# A minibinder for chemotaxis protein CheW

The target is chemotaxis protein CheW from Gammaproteobacteria.

Target sequence: MNAVAPPDPFTLLQDLARTFTKAASRLPAQAEYSPVATMVAFQLAGCDALVDLECLSEILPVRHLTRLPQVQPWMRGIANVRGKLLPVVDGAEFLGQGLTSPSKHQRILVMVSDDFSAGVIVDRVDGLRHFAHDMFRERQELQAGPFHRFVAGGLIDANQRILPLFDPALLFQDPTFRDASLRRPAAQTN

Starting binder, 66 residues: PTEKEKIIDYLEKQKPFFKKVMIGEAIINSLIEIIKEYFKKNPNPSPEKLEELKKLIKEILRKMQN

Predicted structure:
């Protein structure tokens, strides 16, 4: 049950200010060159997807997050990762869905695009997959899924499935994602 | 202006500098709510507590920008 008494404001500020030691897996550095693209396979909102390994800085287990008041339900909290405060969002909740896997399988994908970063909780991470450049498929060849607006294209696998390629830049440009405040629209009539 | 109002005004003025921090404005709005709740429970904090509070806020803002 998530109905927890609000934390003491001073304690919450202290938690936000603290530097934590992280037990996070470090993503391997890319080779100096690669004739193939390396993707991270994951599941979100019941759908298999890929994301470019170069768009991730870390993959973390979902553990203690500092909750914030007056934010959207999908804004799960703040993590301190190597001294940097990182917003962490529930990817399925953001899409109007729910996470479908047990919490032990859930992971935070720390996505990076330009100078922006944010953690996105996904149902599970299935590992690394490598694709030759000619396996790319256009967005029009994909079935529309729950996160289709954040998909730039896809990659065809050995079974002739086209897996959607999640693009963190499209997520980070989304106005709803950029504003997690629980703001009440002025003059909203029921 | 009160010390509460000064801290809230400071946080409001920080928002433009946090446009490059993902979800930065929402985090600052949350800090403002935390400050409001603190002063509701502690209307006249000692000068030592007030300084400690200000230091925590500045440290949080620095860590958001790293």
């Amino acid at each position: 049950m998530n109905a927890v008494a609000p934390p003491d404001p001073f304690t919450l500020l202290q938690d936000l200010a603290r530097t934590f030691t992280k037990a996070a897996s470090r993503l391997p550095a890319q080779a100096e060159y690669s004739p193939v693209a390396t993707m991270v396979a994951f599941q979100l909102a019941g759908c298999d997807a890929l994301v470019d390994l170069e768009c991730l800085s870390e993959i973390l287990p979902v553990r203690h997050l500092t909750r914030l008041p007056q934010v959207q339900p999908w804004m799960r909290g703040i993590a301190n990762v190597r001294g940097k405060l990182l917003p962490v969002v529930d990817g399925a909740e953001f899409l109007g869905q729910g996470l479908t896997s047990p919490s032990k399988h859930q992971r935070i994908l720390v996505m990076v695009s330009d100078d922006f970063s944010a953690g996105v909780i996904v149902d599970r991470v299935d590992g690394l997959r490598h694709f030759a450049h000619d396996m790319f498929r256009e967005r029009q060849e994909l079935q529309a899924g729950p996160f289709h607006r954040f998909v730039a294209g896809g990659l065809i696998d050995a079974n002739q499935r086209i897996l959607p390629l999640f693009d963190p830049a499209l997520l980070f440009q989304d106005p709803t994602f950029r504003d997690a405040s629980l703001r009440r629209p002025a003059a909203q009539t029921n | 202006p009160t010390e509460k109002e000064k801290i809230i005004d400071y946080l409001e003025k920080q928002k433009p500098f946090f446009k490059k921090v993902m979800i930065g404005e929402a985090i600052i709005n949350s800090l403002i709510e935390i400050i409001k709740e603190y002063f509701k429970k502690n209307p006249n904090p000692s000068p030592e507590k007030l300084e400690e509070l200000k230091k925590l806020i500045k440290e949080i803002l620095r860590k958001m920008q790293n």

All structures and effects on binding described here come from computation, not from experiment.

## Helix 2 and the target's P69–Q70 loop

The first candidate carries E33→Y in the binder's second helix, and its predicted effect is to strengthen binding. E33 rests against the target's Q70, whereas Y33 reaches both Q70 and P69. An aromatic face suits a proline ring better than a charged carboxylate does, which may account for the gain. Elsewhere, binder K49 picks up target F10, and binder N66 lets go of target K84. Y33 is carried forward.

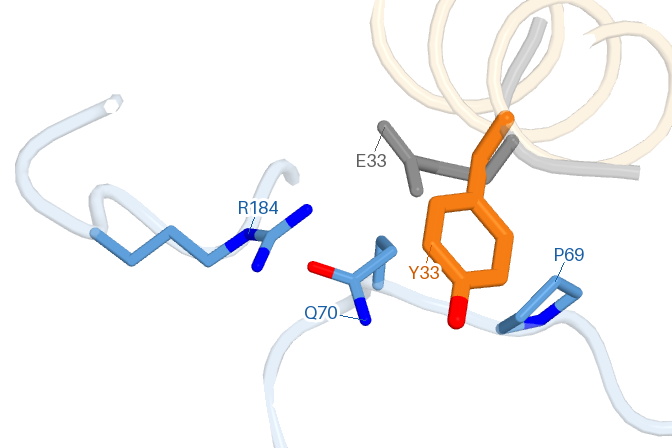
E33→Y beside target P69, Q70 and R184, with the old side chain in gray, the new one in orange and target residues in blue. Throughout, dashed lines are the polar contacts of just the one model drawn; only those that persist from model to model count as bonds in the text.

## Helix 3 and the surface around target L85

Relative to the best design so far, K20→N + I60→F makes the modelled interaction stronger. Binder position 20, in the loop after helix 1, only grazes target D115 and F116 with either side chain. In helix 3, I60 lies against target L13, L16 and A17, while F60 meets L85 instead. Binder I34 loses target L13, and binder K63 loses its hydrogen bond to the backbone of target A17. A large ring plausibly suits this leucine-rich surface, but the contacts do not clearly explain the gain, and neither mutation is tested alone. Both are kept.

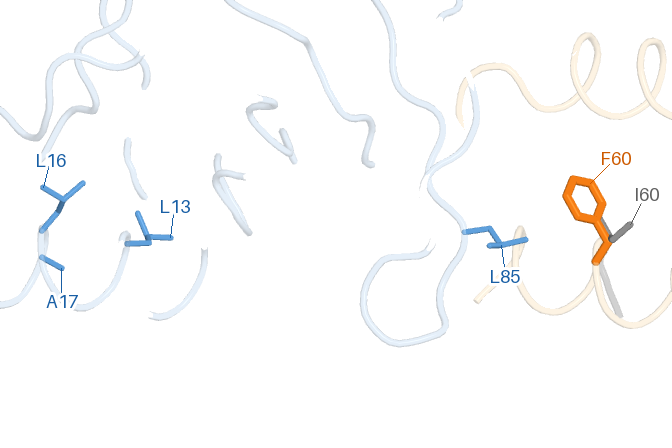
I60→F with target L13, L16, A17 and L85.

Introduced into this binder, F60→L + M64→L is a predicted setback for binding. L60 touches target L16 and A17 but gives up the contact that F60 makes with L85. Further along helix 3, L64 meets L85 just as M64 does. The smaller residue at 60 may fill the space less well, although the loss of methionine's flexibility at 64 could also matter. F60 and M64 stay.

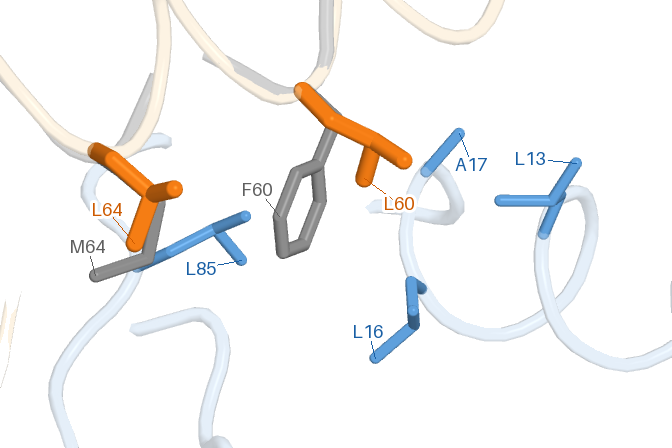
F60→L + M64→L near target L13, L16, A17 and L85, with the old binder laid onto the new pose.

## The binder's loop and helix 2

What M22→W + S30→M does to predicted binding is weaken it greatly. The candidate cannot be placed on the target with confidence, so its contacts are unknown. Before the change, the binder's loop residue M22 lies in a largely hydrophobic patch formed by target F116, A118, F172, F177 and R178. In helix 2, S30 sits against target L68 and P69 and hydrogen-bonds to the P69 backbone. Both replacements add bulk, and either might crowd the interface. The pair is discarded.

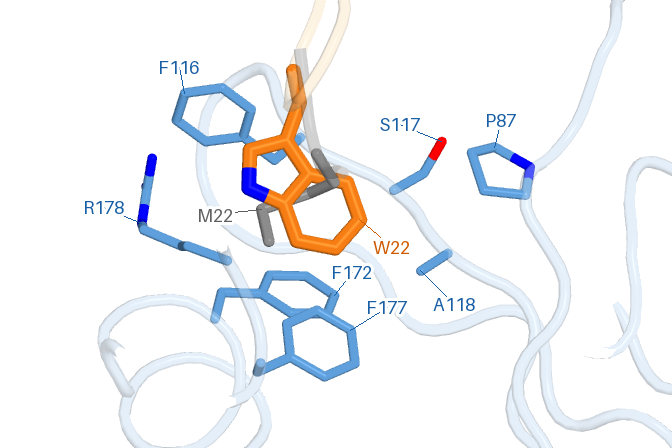
M22→W with target P87, F116, S117, A118, F172, F177 and R178.

Compared with the best design so far, S30→M alone makes the computed interaction much weaker, again with no reliable bound arrangement. Methionine cannot supply serine's hydrogen bond to the backbone of target P69, and it probably needs more room than this close approach allows. The mutation is enough to produce an outcome like the previous one, so the effect of W22 remains unknown. S30 is retained.

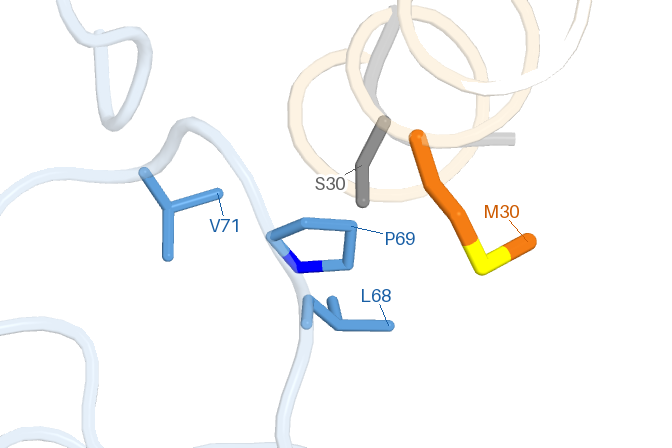
S30→M with target L68, P69 and V71.

In the binder's loop, M22→P + I23→G is a predicted improvement. P22 keeps methionine's contacts with target F116, A118, F172 and F177, leaves R178 and adds P87. G23 gives up isoleucine's contacts with target M75, P87 and A180, but forms a backbone-to-backbone hydrogen bond with R178. Binder V21 also reaches target P87, while binder S30 loses target L68.

Proline restricts the backbone, and glycine permits angles that other residues rarely adopt. Together they may shape a turn that brings the loop's main chain close to the target. The benefit can be assigned only to the pair, and both are carried forward.

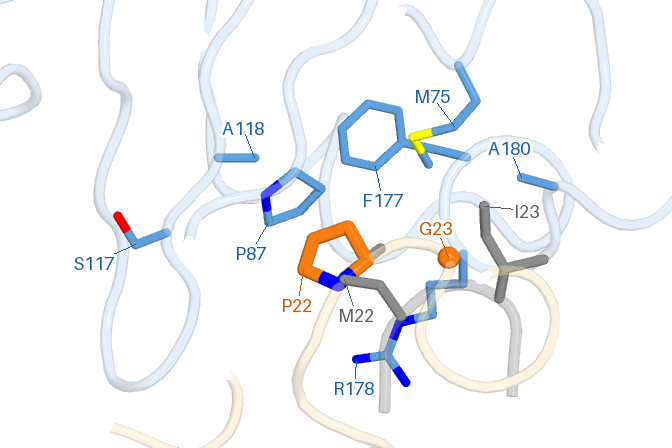
M22→P + I23→G with target M75, P87, S117, A118, F177, R178 and A180.

G24→E + Y38→M, at opposite ends of the binder's helix 2, is expected to weaken binding substantially. Position 24 only brushes target R178 before and after, so the new acid gains no evident salt bridge. M38 touches target P9 and F10, as Y38 does.

The clearer changes lie elsewhere. Binder P22 loses target P87, G23 loses its hydrogen bond to target R178, and M64 loses target I78. New contacts from binder I27, N29 and S30 apparently do not compensate. Replacing G24 may disturb the neighboring turn, and methionine may cover P9 and F10 less well than a ring, but these possibilities cannot be separated. Neither mutation is kept.

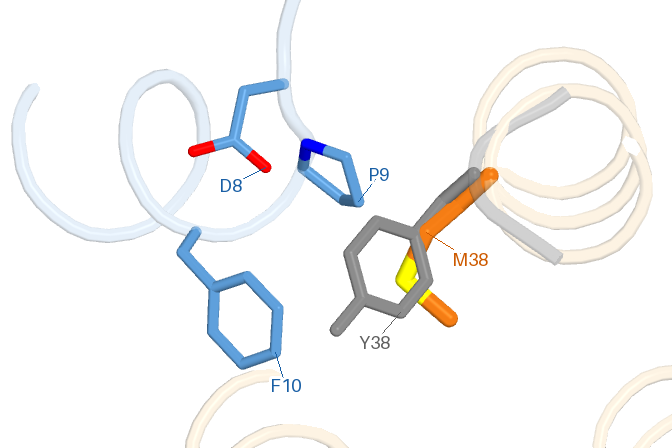
Y38→M with target D8, P9 and F10.

Against the best design so far, I27→L in helix 2 gives a weaker predicted interaction. L27 preserves isoleucine's contacts with target L68 and I78 and adds M75. However, binder P22 loses target F172, and binder S30 no longer nestles against target P69. Moving the side chain's branch point may nudge these neighbors out of place, so an added contact need not mean a better fit. I27 stays.

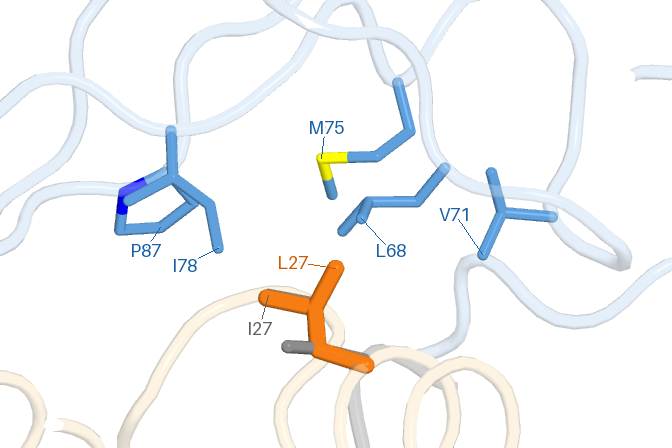
I27→L with target L68, V71, M75, I78 and P87.

## The helical bundle and the target's N-terminal segment

Introduced into helix 3, L56→I + M64→I is a major setback for predicted binding. L56 lies against F10, L13 and Q14 on the target's N-terminal helix, whereas I56 makes no consistent contact. I64 keeps target L85 but loses methionine's reach to I78. Binder I34, E37 and K49 also lose target P7, P6 and F10, respectively, although binder S30 regains target L68. Isoleucine branches close to the backbone and is less favorable in a helix, so it may present these hydrophobic groups poorly. The pair is dropped, with each mutation's share unresolved.

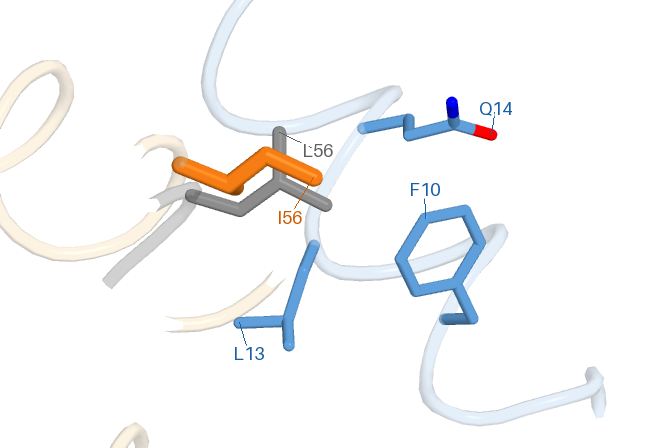
L56→I with target F10, L13 and Q14.

What F18→L does to modelled binding is strengthen it. Position 18 lies in the binder's first helix, and neither side chain touches the target consistently. The only contact changes are losses: binder P22 leaves target A118, and binder S30 no longer rests against target P69. These do not explain the gain, which may arise indirectly from how helix 1 supports the adjoining loop. L18 is carried forward.

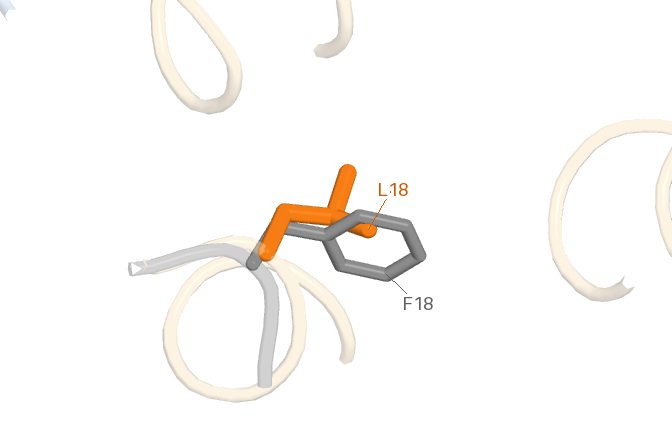
F18→L, with no target residue close enough to be drawn.

Relative to the best design so far, L31→A + L56→W makes the predicted interaction far weaker, and no dependable pose emerges. L31, in helix 2, only skims target L13, so shortening it may chiefly remove support within the binder. Tryptophan may be too bulky for the place that L56 occupies against target F10, L13 and Q14. Together with the I56 candidate, this suggests that position 56 needs a particular shape as well as hydrophobicity, though neither test isolates it. Both leucines remain.

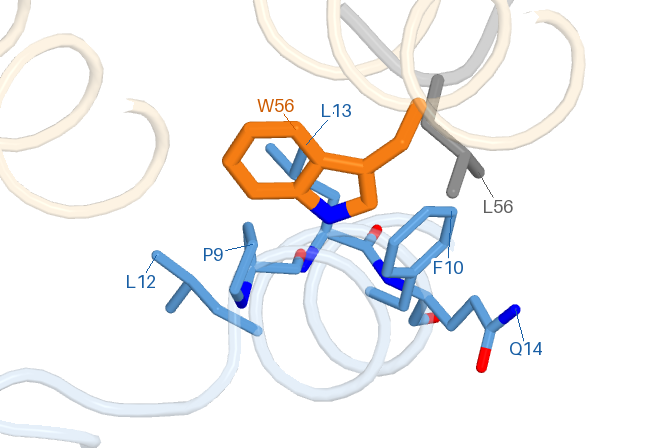
L56→W near target P9, F10, L12, L13 and Q14, with the variant laid onto the earlier design's pose.

## Contacts around target P87 and L85

At the junction of the binder's loop and helix 2, G23→F + A26→P is a computed setback for binding. F23 spreads over target W74, M75, P87, V89, F177 and A180, but the backbone hydrogen bond to R178 disappears. P26 touches target A180 and S181, as alanine does. Binder S30 regains target L68 and P69, while binder N20, V21 and P22 lose target D115, P87 and F172, respectively. The ring may win its contacts at the expense of the loop's fit, and proline may strain the start of the helix. G23 and A26 stay.

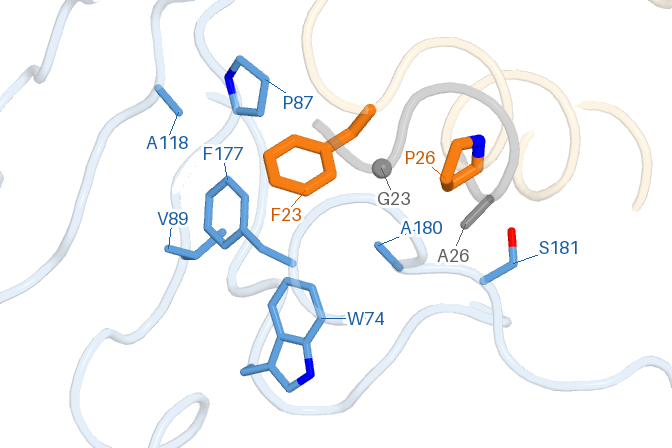
G23→F + A26→P with target W74, P87, V89, A118, F177, A180 and S181.

The predicted effect of Y38→L + M64→F is to weaken binding sharply. In helix 2, L38 fails to hold tyrosine's contacts with target P9 and F10. In helix 3, F64 keeps target L85 and adds I78. The whole binder shifts: its Y33, I34 and I27 lose target P6, P7 and L68, respectively, while P22, I27 and N29 gain contacts with target A118, M75 and S181. Losing the ring at 38 could loosen one end of the interface, or added bulk at 64 could displace the other. Neither mutation is kept.

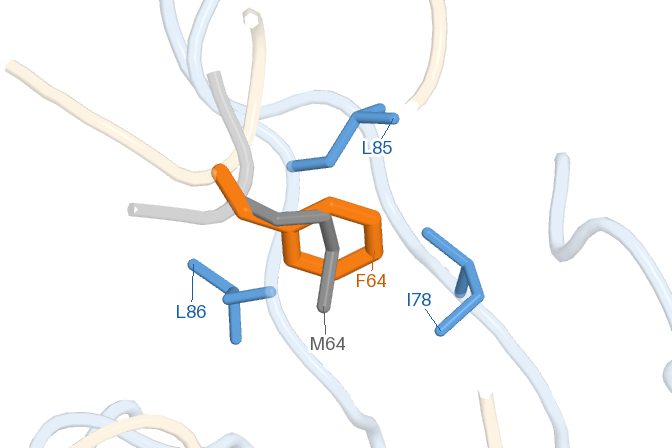
M64→F with target I78, L85 and L86.

Measured against the best design so far, P22→L makes the modelled interaction weaker. L22 still meets target F116, F172 and F177, but loses P87. Binder N20 also loses target D115, while binder I27 gains target M75. Because leucine is hydrophobic and reaches the same aromatic residues, this single mutation suggests that proline contributes through its compact shape or its restraint of the loop. P22 is retained.

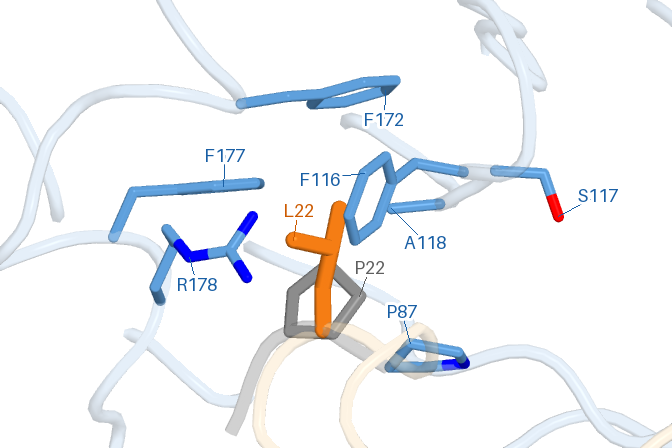
P22→L with target P87, F116, S117, A118, F172, F177 and R178.

Introduced into the binder's loop, K19→E + V21→I is a predicted setback. Position 19 has only marginal contact with target F116 and R178 whichever charge it carries, and I21 touches target P87 just as V21 does. The contacts do not account for the loss, and the pair is discarded.

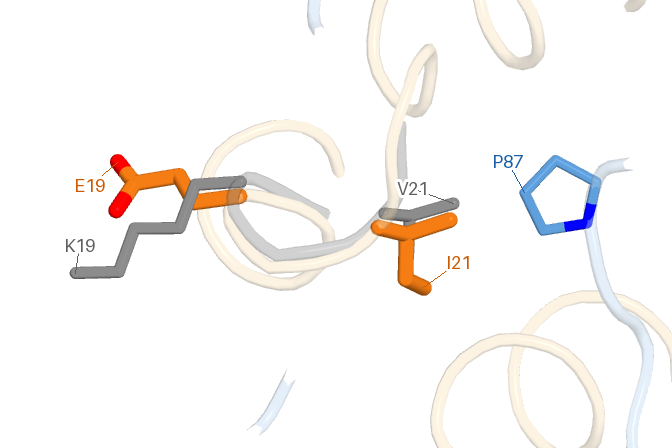
K19→E + V21→I with target P87.

## The complete interface

The best design overall carries F18→L + K20→N + M22→P + I23→G + E33→Y + I60→F. Its interface is modelled with confidence, and its predicted binding is much better than that of the starting binder.

Final sequence: PTEKEKIIDYLEKQKPFLKNVPGGEAIINSLIYIIKEYFKKNPNPSPEKLEELKKLIKEFLRKMQN

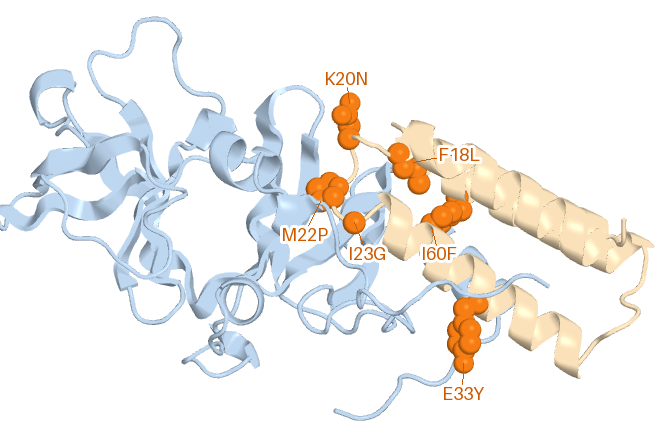
The final complex, with the target in pale blue, the binder in pale orange and the side chains that differ from the start as orange spheres.

Against CheW, the predictions favor a closely fitting, mostly hydrophobic surface supported by hydrogen bonds to the target's backbone. In the binder's loop, they favor a compact, rigid P22 against target P87, F116, F172 and F177, followed by G23, whose backbone bonds to target R178. L18 helps without touching the target steadily.

In helix 2, they favor isoleucine at 27 against target L68 and I78, a small hydrogen-bonding serine at 30 beside target P69, and an aromatic Y33 over target P69 and Q70. Binder I34 and Y38 cover the target's N-terminal prolines, with Y38 also reaching F10. In helix 3, L56 fits target F10, L13 and Q14, the large F60 spans target L13, L16, I78 and L85, and the flexible M64 meets L85. The preferences at 23, 38, 56, 60 and 64 are less certain because they rest on paired mutations.

The predictions argue most directly against methionine at binder position 30 and leucine at 22 or 27. They also discourage hydrophobic swaps that reach more of the target locally while unseating the binder's loop or its hold on the target's N-terminal segment.